# Nanobody substitutions against a Reichenbachiella DUF1573 domain-containing protein

Target sequence: MKNVILALGLIVALSAFHMTKENSFVWAKTLHNYGQIKQGVPVSTSFDFVNDGDVPLLILSAKASCGCTVADYTKGEIKPGEKGHVRTTYNAAKTGSFQKSITVQPSVGAPVQLMIKGEVIQ

Starting nanobody (VHH), numbered sequentially along the chain: EVQLVESGGGLVQAGGSLRLSCAASGSTISGKFMGWYRQAPGKQRVVVASISSNGVTAYSNSVKGRFTISRDNAKNTVYLQMNSLKPEDTAVYYCWLITRSGTMYWGQGTQVTVSS

Structure prediction before any mutation:
Amino acid sequence: MKNVILALGLIVALSAFHMTKENSFVWAKTLHNYGQIKQGVPVSTSFDFVNDGDVPLLILSAKASCGCTVADYTKGEIKPGEKGHVRTTYNAAKTGSFQKSITVQPSVGAPVQLMIKGEVIQ
Amino acid sequence: EVQLVESGGGLVQAGGSLRLSCAASGSTISGKFMGWYRQAPGKQRVVVASISSNGVTAYSNSVKGRFTISRDNAKNTVYLQMNSLKPEDTAVYYCWLITRSGTMYWGQGTQVTVSS
Repeated sequence: MKNVILALGLIVALSAFHMTKENSFVWAKTLHNYGQIKQGVPVSTSFDFVNDGDVPLLILSAKASCGCTVADYTKGEIKPGEKGHVRTTYNAAKTGSFQKSITVQPSVGAPVQLMIKGEVIQ
Repeated sequence: EVQLVESGGGLVQAGGSLRLSCAASGSTISGKFMGWYRQAPGKQRVVVASISSNGVTAYSNSVKGRFTISRDNAKNTVYLQMNSLKPEDTAVYYCWLITRSGTMYWGQGTQVTVSS
């Protein structure tokens, strides 16, 4: 009886440490490096995810750090186990190195930062 | 046209409670994904709670255990019961609703002020 009580207490403690996640989206990538790209030729990438949680979620907003980047995202409810995306297009208007962010706000949980980087050449 | 009107905000001392209401018109709320976010002056909006199309609730960690979202289909109203309020909860609270097609509606907000 003592050993069973101790084992149950340990299991509960370990389970409690396992249950702290706020955001249930699991992203295939959160950073995309375009490398060298040509000035004035827009480039696009998709940040794909799955809802790995046990509650339905949705994306409330996906906002880029500058007007040089446009974000489009999965609309509507994303059920547990379903996939979604945030697609970005960078206009490549200015030469030189760039690093831009897209802030994604789920229906609950902390915002997620997605990043693009690269270098625009003539 | 869907309209959302928040009410029930006000001034309350730390440790107190408030119940916010979000009355909908122009659409039934049954089967809609709905929720609350809040925004303090000069700060980014923060999500608070949601209730899914099938009634599954979710909460941000900062309010879990203190706030409860619920839905009354007969009154076409979503509620946010806020208990054990803290000065950090001071913000304008906004209700939102999203349709199955992904169209989002939100209200004009109600002010909640928690004094220490």

All structures and binding effects described here are computed, not measured.

## p.Phe33Trp, p.Ala58Thr and p.Ile98Leu

For this mutant, we'd expect binding to be far weaker than the starting design's. Originally, Phe33 in CDR1 lies against target Pro56, Leu57, Leu58 and Glu77, Ala58 in CDR2 meets target Val108, and Ile98 in CDR3 meets target Leu58. The mutant cannot be placed reliably. Added bulk may crowd these contacts, but no single substitution can be blamed.

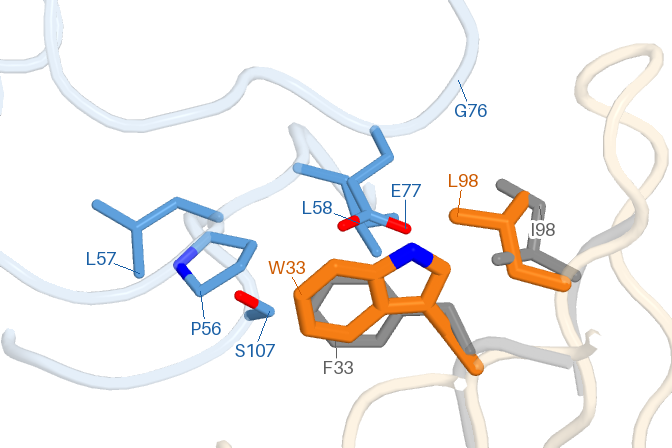
Binder p.Phe33Trp and p.Ile98Leu, laid onto the earlier pose near target Pro56, Leu58 and Glu77, with old side chains gray, new ones orange and target residues blue. Throughout, dashed lines are the polar contacts of just the one model drawn; only those that persist from model to model count as bonds in the text.

## p.Phe33Ile and p.Gly55Asp

These substitutions reduce predicted affinity, and the docking becomes uncertain. Isoleucine replaces the flat ring at binder position 33 with a branched chain. Gly55 in CDR2 has no stable target contact, though aspartate could restrict its loop. Either change could be responsible.

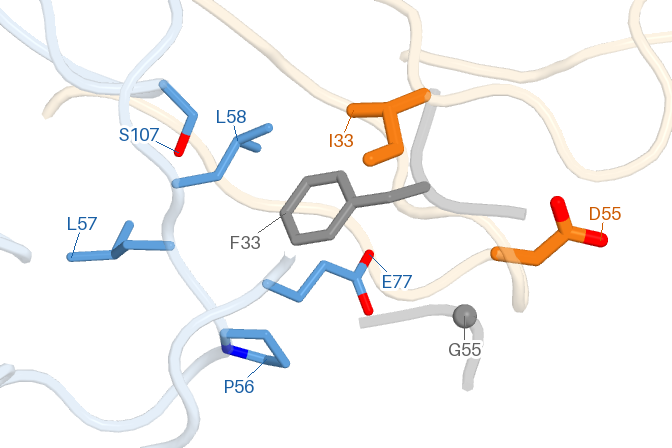
Binder p.Phe33Ile and p.Gly55Asp with target Pro56, Leu58 and Glu77.

## p.Val56Leu and p.Ile98Val

The predicted outcome of this pair is improved engagement. Binder Leu56 in CDR2 keeps valine's contacts with target Val55 and Pro56, while the smaller Val98 still reaches target Leu58. The partners are unchanged, so a better hydrophobic fit is plausible. Both substitutions are carried forward.

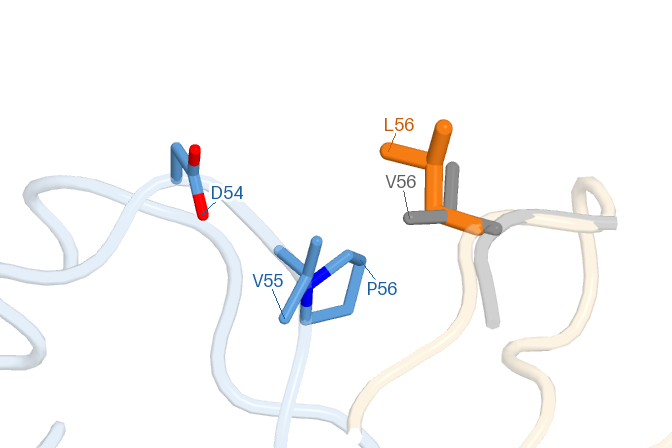
Binder p.Val56Leu with target Asp54, Val55 and Pro56.

## p.Phe33Met, p.Ser101Tyr and p.Gly102Asp

When these are introduced, the modelled complex is much weaker than with the best design so far, and has no dependable geometry. The mutant gives up the Phe33 ring, which by now also reaches target Ser107, and enlarges two CDR3 residues that only graze target Lys75. Any attraction between aspartate and that lysine appears insufficient to compensate.

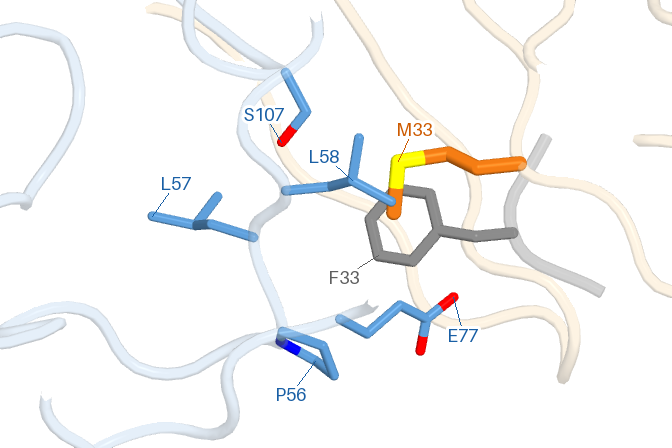
Binder p.Phe33Met with target Pro56, Leu58, Glu77 and Ser107.

## p.Thr57Ala

For p.Thr57Ala, we'd expect stronger binding than for the best design so far. This CDR2 position only brushes target Val55, as either threonine or alanine, so the contacts do not explain the gain. Ala57 is kept.

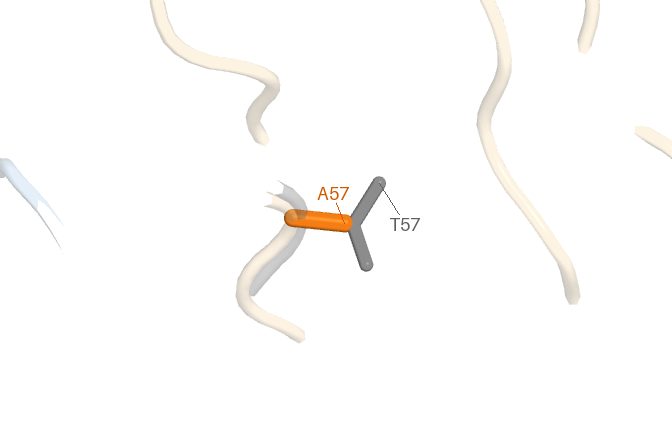
Binder p.Thr57Ala, with no target residue close enough to be drawn.

## p.Tyr59Arg and p.Trp96Leu

These substitutions sharply reduce predicted affinity, leaving no trustworthy pose. Binder Tyr59 in CDR2 skims target Glu22 and Val108, whereas Trp96 in CDR3 rests against Leu60 on a target strand. Losing the broad indole surface is a likely cause, although the added arginine may contribute.

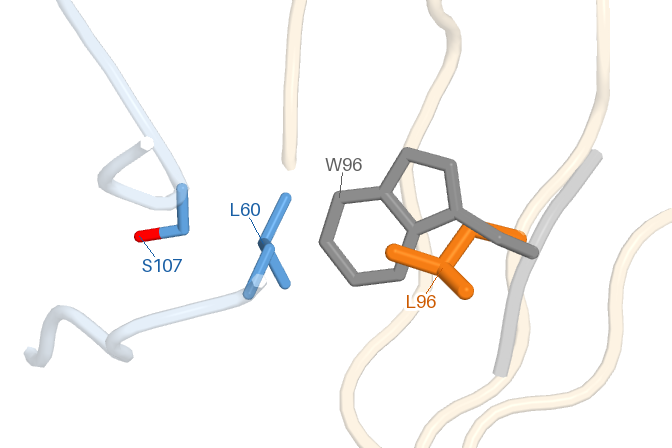
Binder p.Trp96Leu with target Leu60 and Ser107.

## p.Ser50Thr and p.Leu56Arg

The predicted outcome of this CDR2 pair is a large loss of engagement, with no reliable placement. Binder Ser50 sits against target Ser107, where an extra methyl may not fit. Arginine puts a charge where leucine covers the nonpolar target Val55 and Pro56. The two effects cannot be separated.

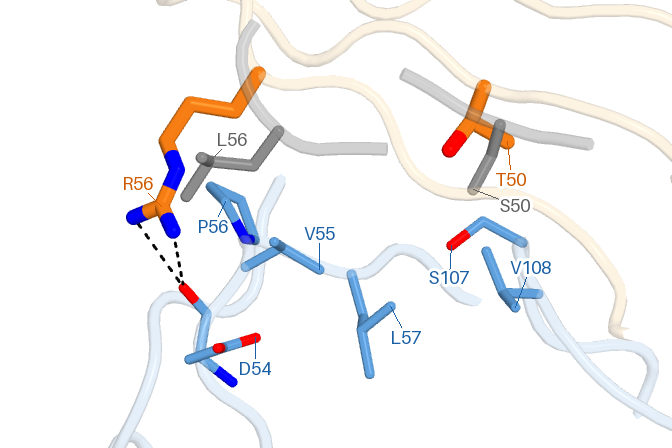
Binder p.Ser50Thr and p.Leu56Arg with target Val55, Pro56, Ser107 and Val108.

## p.Val98Leu

When p.Val98Leu is introduced, the modelled complex is weaker. Leucine retains target Leu58 and also reaches Gly76. Binder Ser60 gains a hydrogen bond to the target Gly109 backbone, and Trp96 gains target Leu58. However, binder Ser53 loses its backbone hydrogen bond to target Glu77, Phe33 loses target Ser107, and Met104 loses target Leu60. The larger side chain seems to shift the binder off its other contacts.

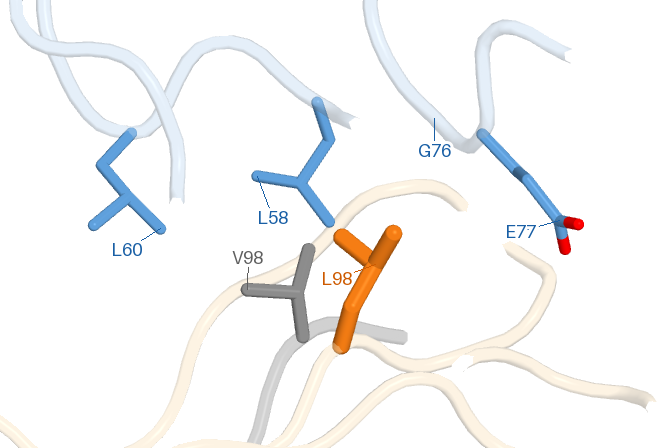
Binder p.Val98Leu with target Leu58, Leu60, Gly76 and Glu77.

## p.Ser53Thr and p.Val98Leu

For this mutant, we'd expect weaker binding than for the best design so far. Thr53 in CDR2 keeps a side-chain hydrogen bond to target Glu77 but lacks serine's backbone bond. Binder Leu98 only grazes target Leu58 and Gly76, and binder Leu56 loses target Val55. Since p.Val98Leu alone also removes that backbone bond, threonine may not be at fault.

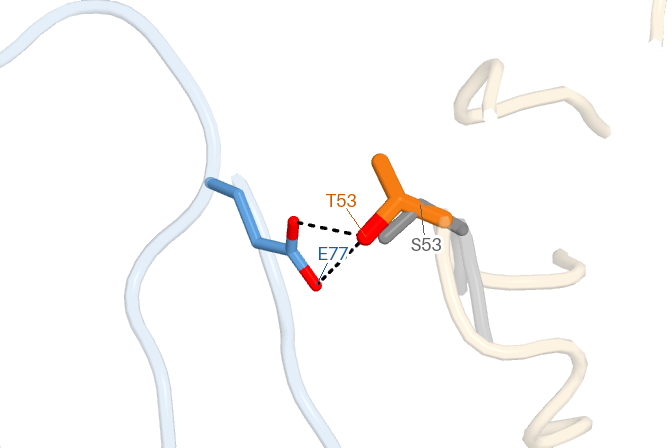
Binder p.Ser53Thr with target Glu77.

## p.Phe33Thr, p.Ser52Glu and p.Gly102Gln

These substitutions greatly reduce predicted affinity, and the binder's placement is uncertain. Threonine offers less nonpolar surface than Phe33, glutamate brings charge to the CDR2 contact between Ser52 and target Pro56, and glutamine adds bulk near target Lys75. Any of these could matter.

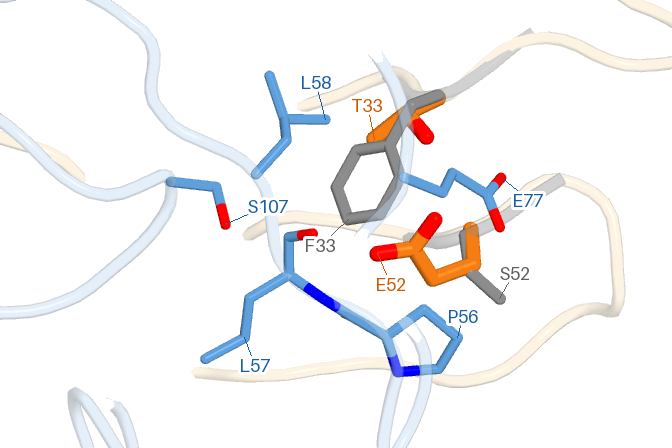
Binder p.Phe33Thr and p.Ser52Glu, laid onto the earlier pose near target Pro56, Leu58 and Glu77.

## p.Met104Glu

The predicted outcome of p.Met104Glu is a large loss of engagement, without a credible pose. Met104 in CDR3 lies against target Leu60. A carboxylate there would probably shed water without finding a polar partner, suggesting that this position needs a nonpolar side chain.

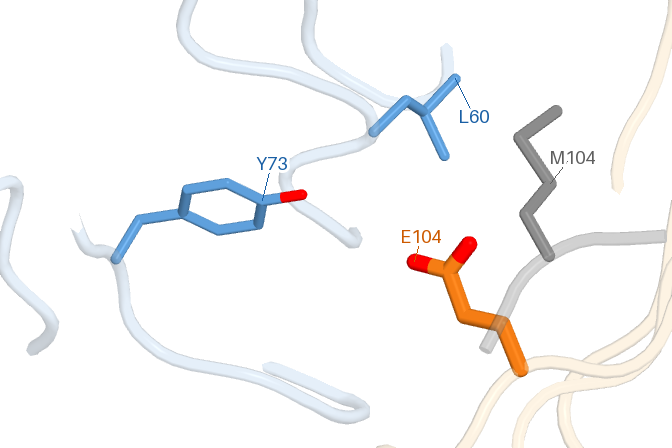
Binder p.Met104Glu with target Leu60 and Tyr73.

## p.Arg100Glu and p.Gly102His

When these CDR3 substitutions are introduced, the modelled complex is tighter. Where binder Gly102 only brushes target Lys75, histidine contacts target Leu58, Tyr73 and Lys75 and hydrogen bonds to the backbones of target Ile59 and Gly76. Binder Glu100 makes no stable contact, losing arginine's faint touch on target Gly76. The contacts point to histidine, but the charge reversal may also help. Both are carried forward.

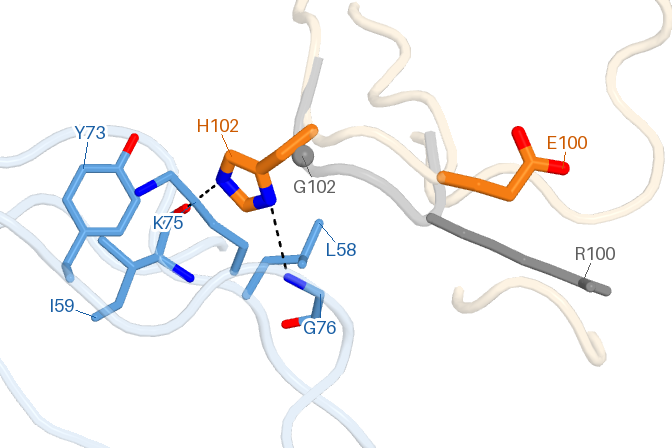
Binder p.Arg100Glu and p.Gly102His with target Leu58, Ile59, Tyr73, Lys75 and Gly76.

## p.Ser53Tyr

For p.Ser53Tyr, we'd expect weaker binding than for the best design so far. The backbone hydrogen bond to target Glu77 survives, but the ring merely leans against that residue in place of serine's side-chain bond. A hydroxyl close to the backbone seems better placed for this carboxylate.

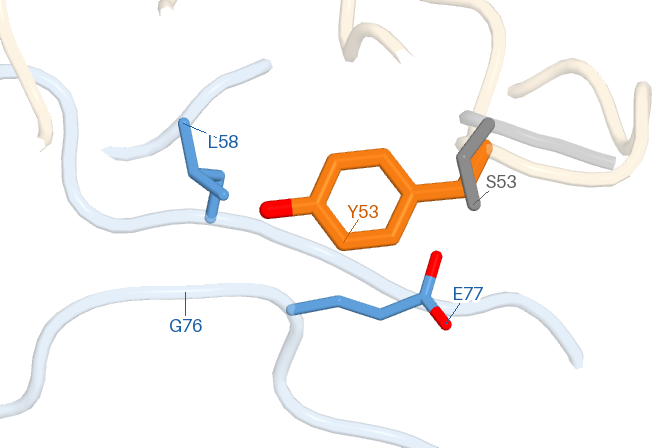
Binder p.Ser53Tyr with target Leu58, Gly76 and Glu77.

## p.Met104Leu

This substitution is about neutral for predicted affinity. Leucine touches target Leu60 more lightly than methionine does, but preserves the nonpolar character that glutamate removed. The best design so far keeps Met104.

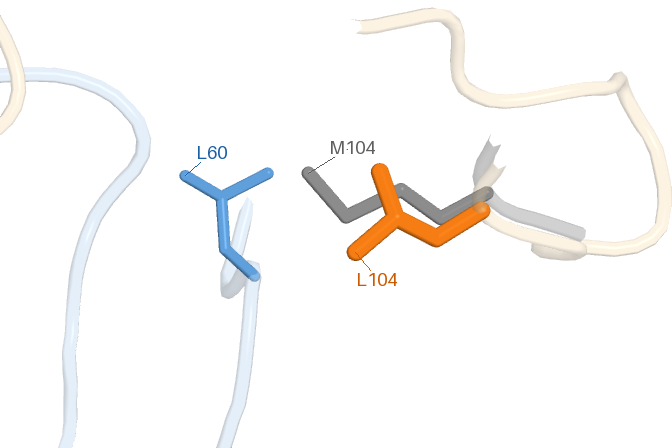
Binder p.Met104Leu with target Leu60.

## p.Asn54Thr

The predicted outcome of p.Asn54Thr is essentially no change in engagement. Neither side chain makes a lasting target contact from this CDR2 position, which plausibly explains the tolerance. Asn54 stays.

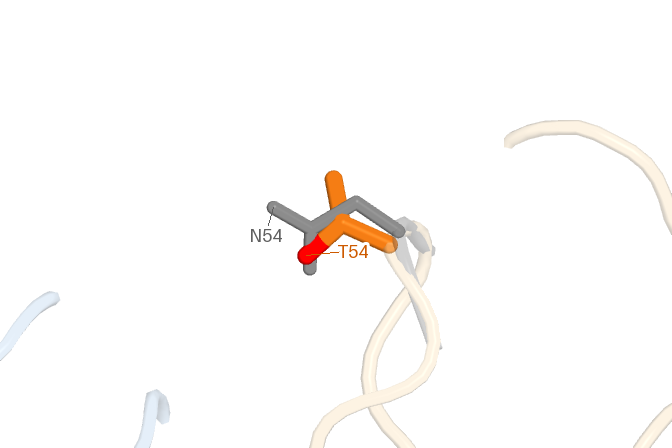
Binder p.Asn54Thr, with no target residue close enough to be drawn.

## p.Phe33Pro, p.Thr99Asp and p.Met104Leu

When these are introduced, the modelled complex is tighter. Binder Pro33 keeps target Leu58 and Glu77 while giving up Pro56, Leu57 and Ser107. Binder Leu104 rests against target Leu60, and CDR3 position 99 has no stable contact before or after.

Elsewhere, framework Tyr37 gains target Leu60 and a hydrogen bond to the target Pro106 backbone, while binder Ser50 bonds to the target Ser107 backbone. Framework Val47 loses target Gln105, and binder His102 loses target Tyr73 and its bond to Ile59. The compact proline may let the binder settle differently, though its effect is not isolated. All three are carried forward.

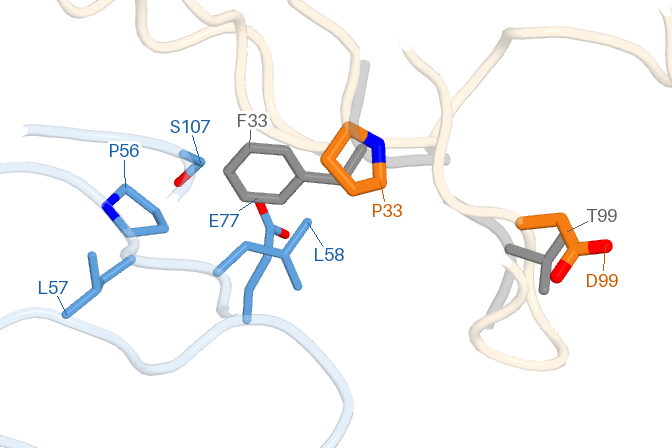
Binder p.Phe33Pro and p.Thr99Asp with target Pro56, Leu58, Glu77 and Ser107.

## p.Ser52Arg and p.Leu104Tyr

For this mutant, we'd expect far weaker binding than for the best design so far, and no convincing pose emerges. Arginine replaces a small residue against target Pro56, and tyrosine brings a larger, partly polar group to target Leu60. Either could overfill its site.

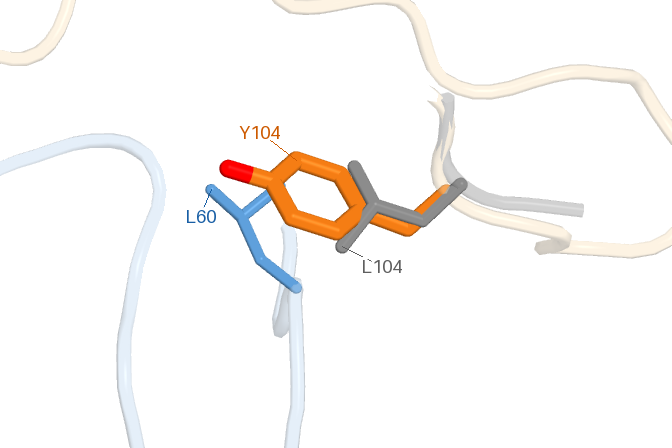
Binder p.Leu104Tyr, laid onto the earlier pose beside target Leu60.

## p.Pro33Ser and p.Asn54Gln

These substitutions reduce predicted affinity. Binder Ser33 hydrogen bonds to target Glu77 but loses proline's close contacts with that residue and target Leu58. Binder Gln54 drops asparagine's slight touch on target Pro56, while binder Ala58 gains target Val55. The new hydrogen bond probably does not repay the lost nonpolar contact or proline's rigidity, though glutamine may share responsibility.

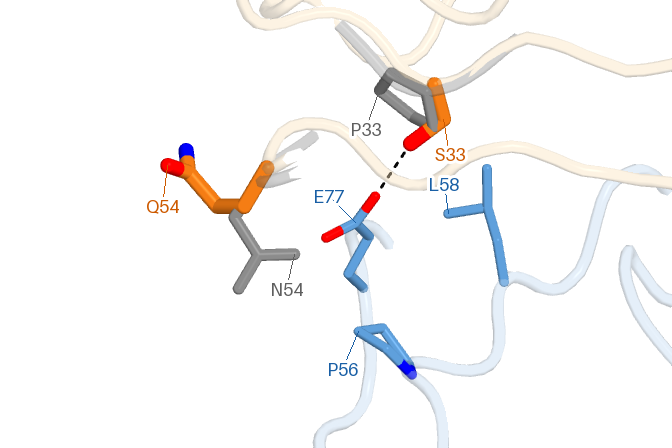
Binder p.Pro33Ser and p.Asn54Gln with target Pro56, Leu58 and Glu77.

## p.Asn54Thr, p.Val98Leu and p.His102Gly

The predicted outcome of this combination is a large loss of engagement. Binder Thr54 leaves target Pro56 untouched, Leu98 still meets target Leu58, and Gly102 loses histidine's contact with target Lys75. Earlier, p.Asn54Thr alone was neutral and p.Val98Leu alone was unfavorable, so removing histidine plausibly adds to the leucine penalty.

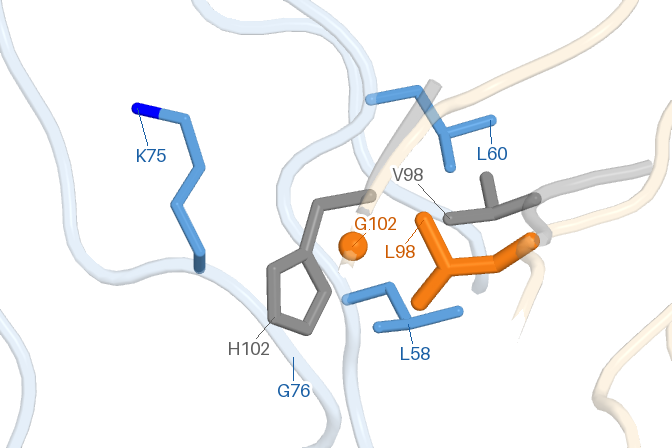
Binder p.Val98Leu and p.His102Gly with target Leu58, Leu60, Lys75 and Gly76.

## The final design and what the target favors

The best design overall carries p.Phe33Pro, p.Val56Leu, p.Thr57Ala, p.Ile98Val, p.Thr99Asp, p.Arg100Glu, p.Gly102His and p.Met104Leu. Its interface is modelled with confidence, and its predicted binding is far stronger than the starting nanobody's.

Final sequence: EVQLVESGGGLVQAGGSLRLSCAASGSTISGKPMGWYRQAPGKQRVVVASISSNGLAAYSNSVKGRFTISRDNAKNTVYLQMNSLKPEDTAVYYCWLVDESHTLYWGQGTQVTVSS

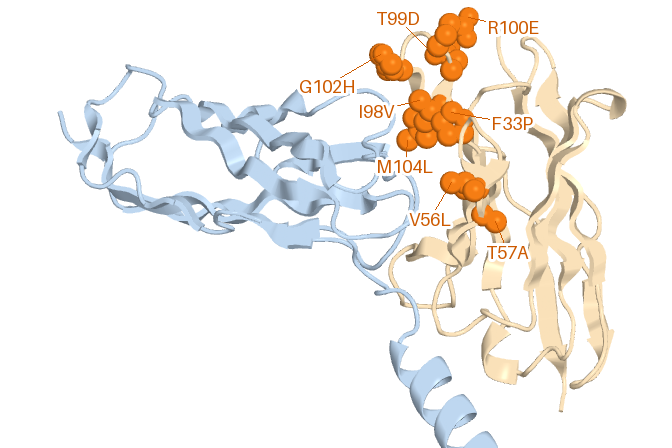
The final complex, with the target pale blue, the binder pale orange and side chains that differ from the start as orange spheres.

The predictions favor closely fitted nonpolar cover over target Leu58 and Leu60. Binder Pro33, Trp96 and Val98 meet the first, while Trp96, Leu104 and framework Tyr37 and Trp106 meet the second. Valine is preferred to leucine at binder position 98, and either methionine or leucine suits position 104. Binder Leu56 and the small Ser52 cover the target's Val55–Pro56 loop segment, and binder Val47 and Ala58 meet target Val108.

Around this core, the models favor well-placed polar groups: binder Ser53 bonding to target Glu77, binder Tyr37 and Ser50 bonding to the backbone of target Pro106 and Ser107, and binder His102 lying against target Lys75. Alanine is preferred to threonine at binder position 57, for reasons the contacts do not show.

The clearest substitutions to avoid in the binder are glutamate at 104, leucine at 98 and tyrosine at 53. Charge at 52 or 56, replacing Trp96 and removing His102 also look unfavorable, although that evidence comes only from combined mutants.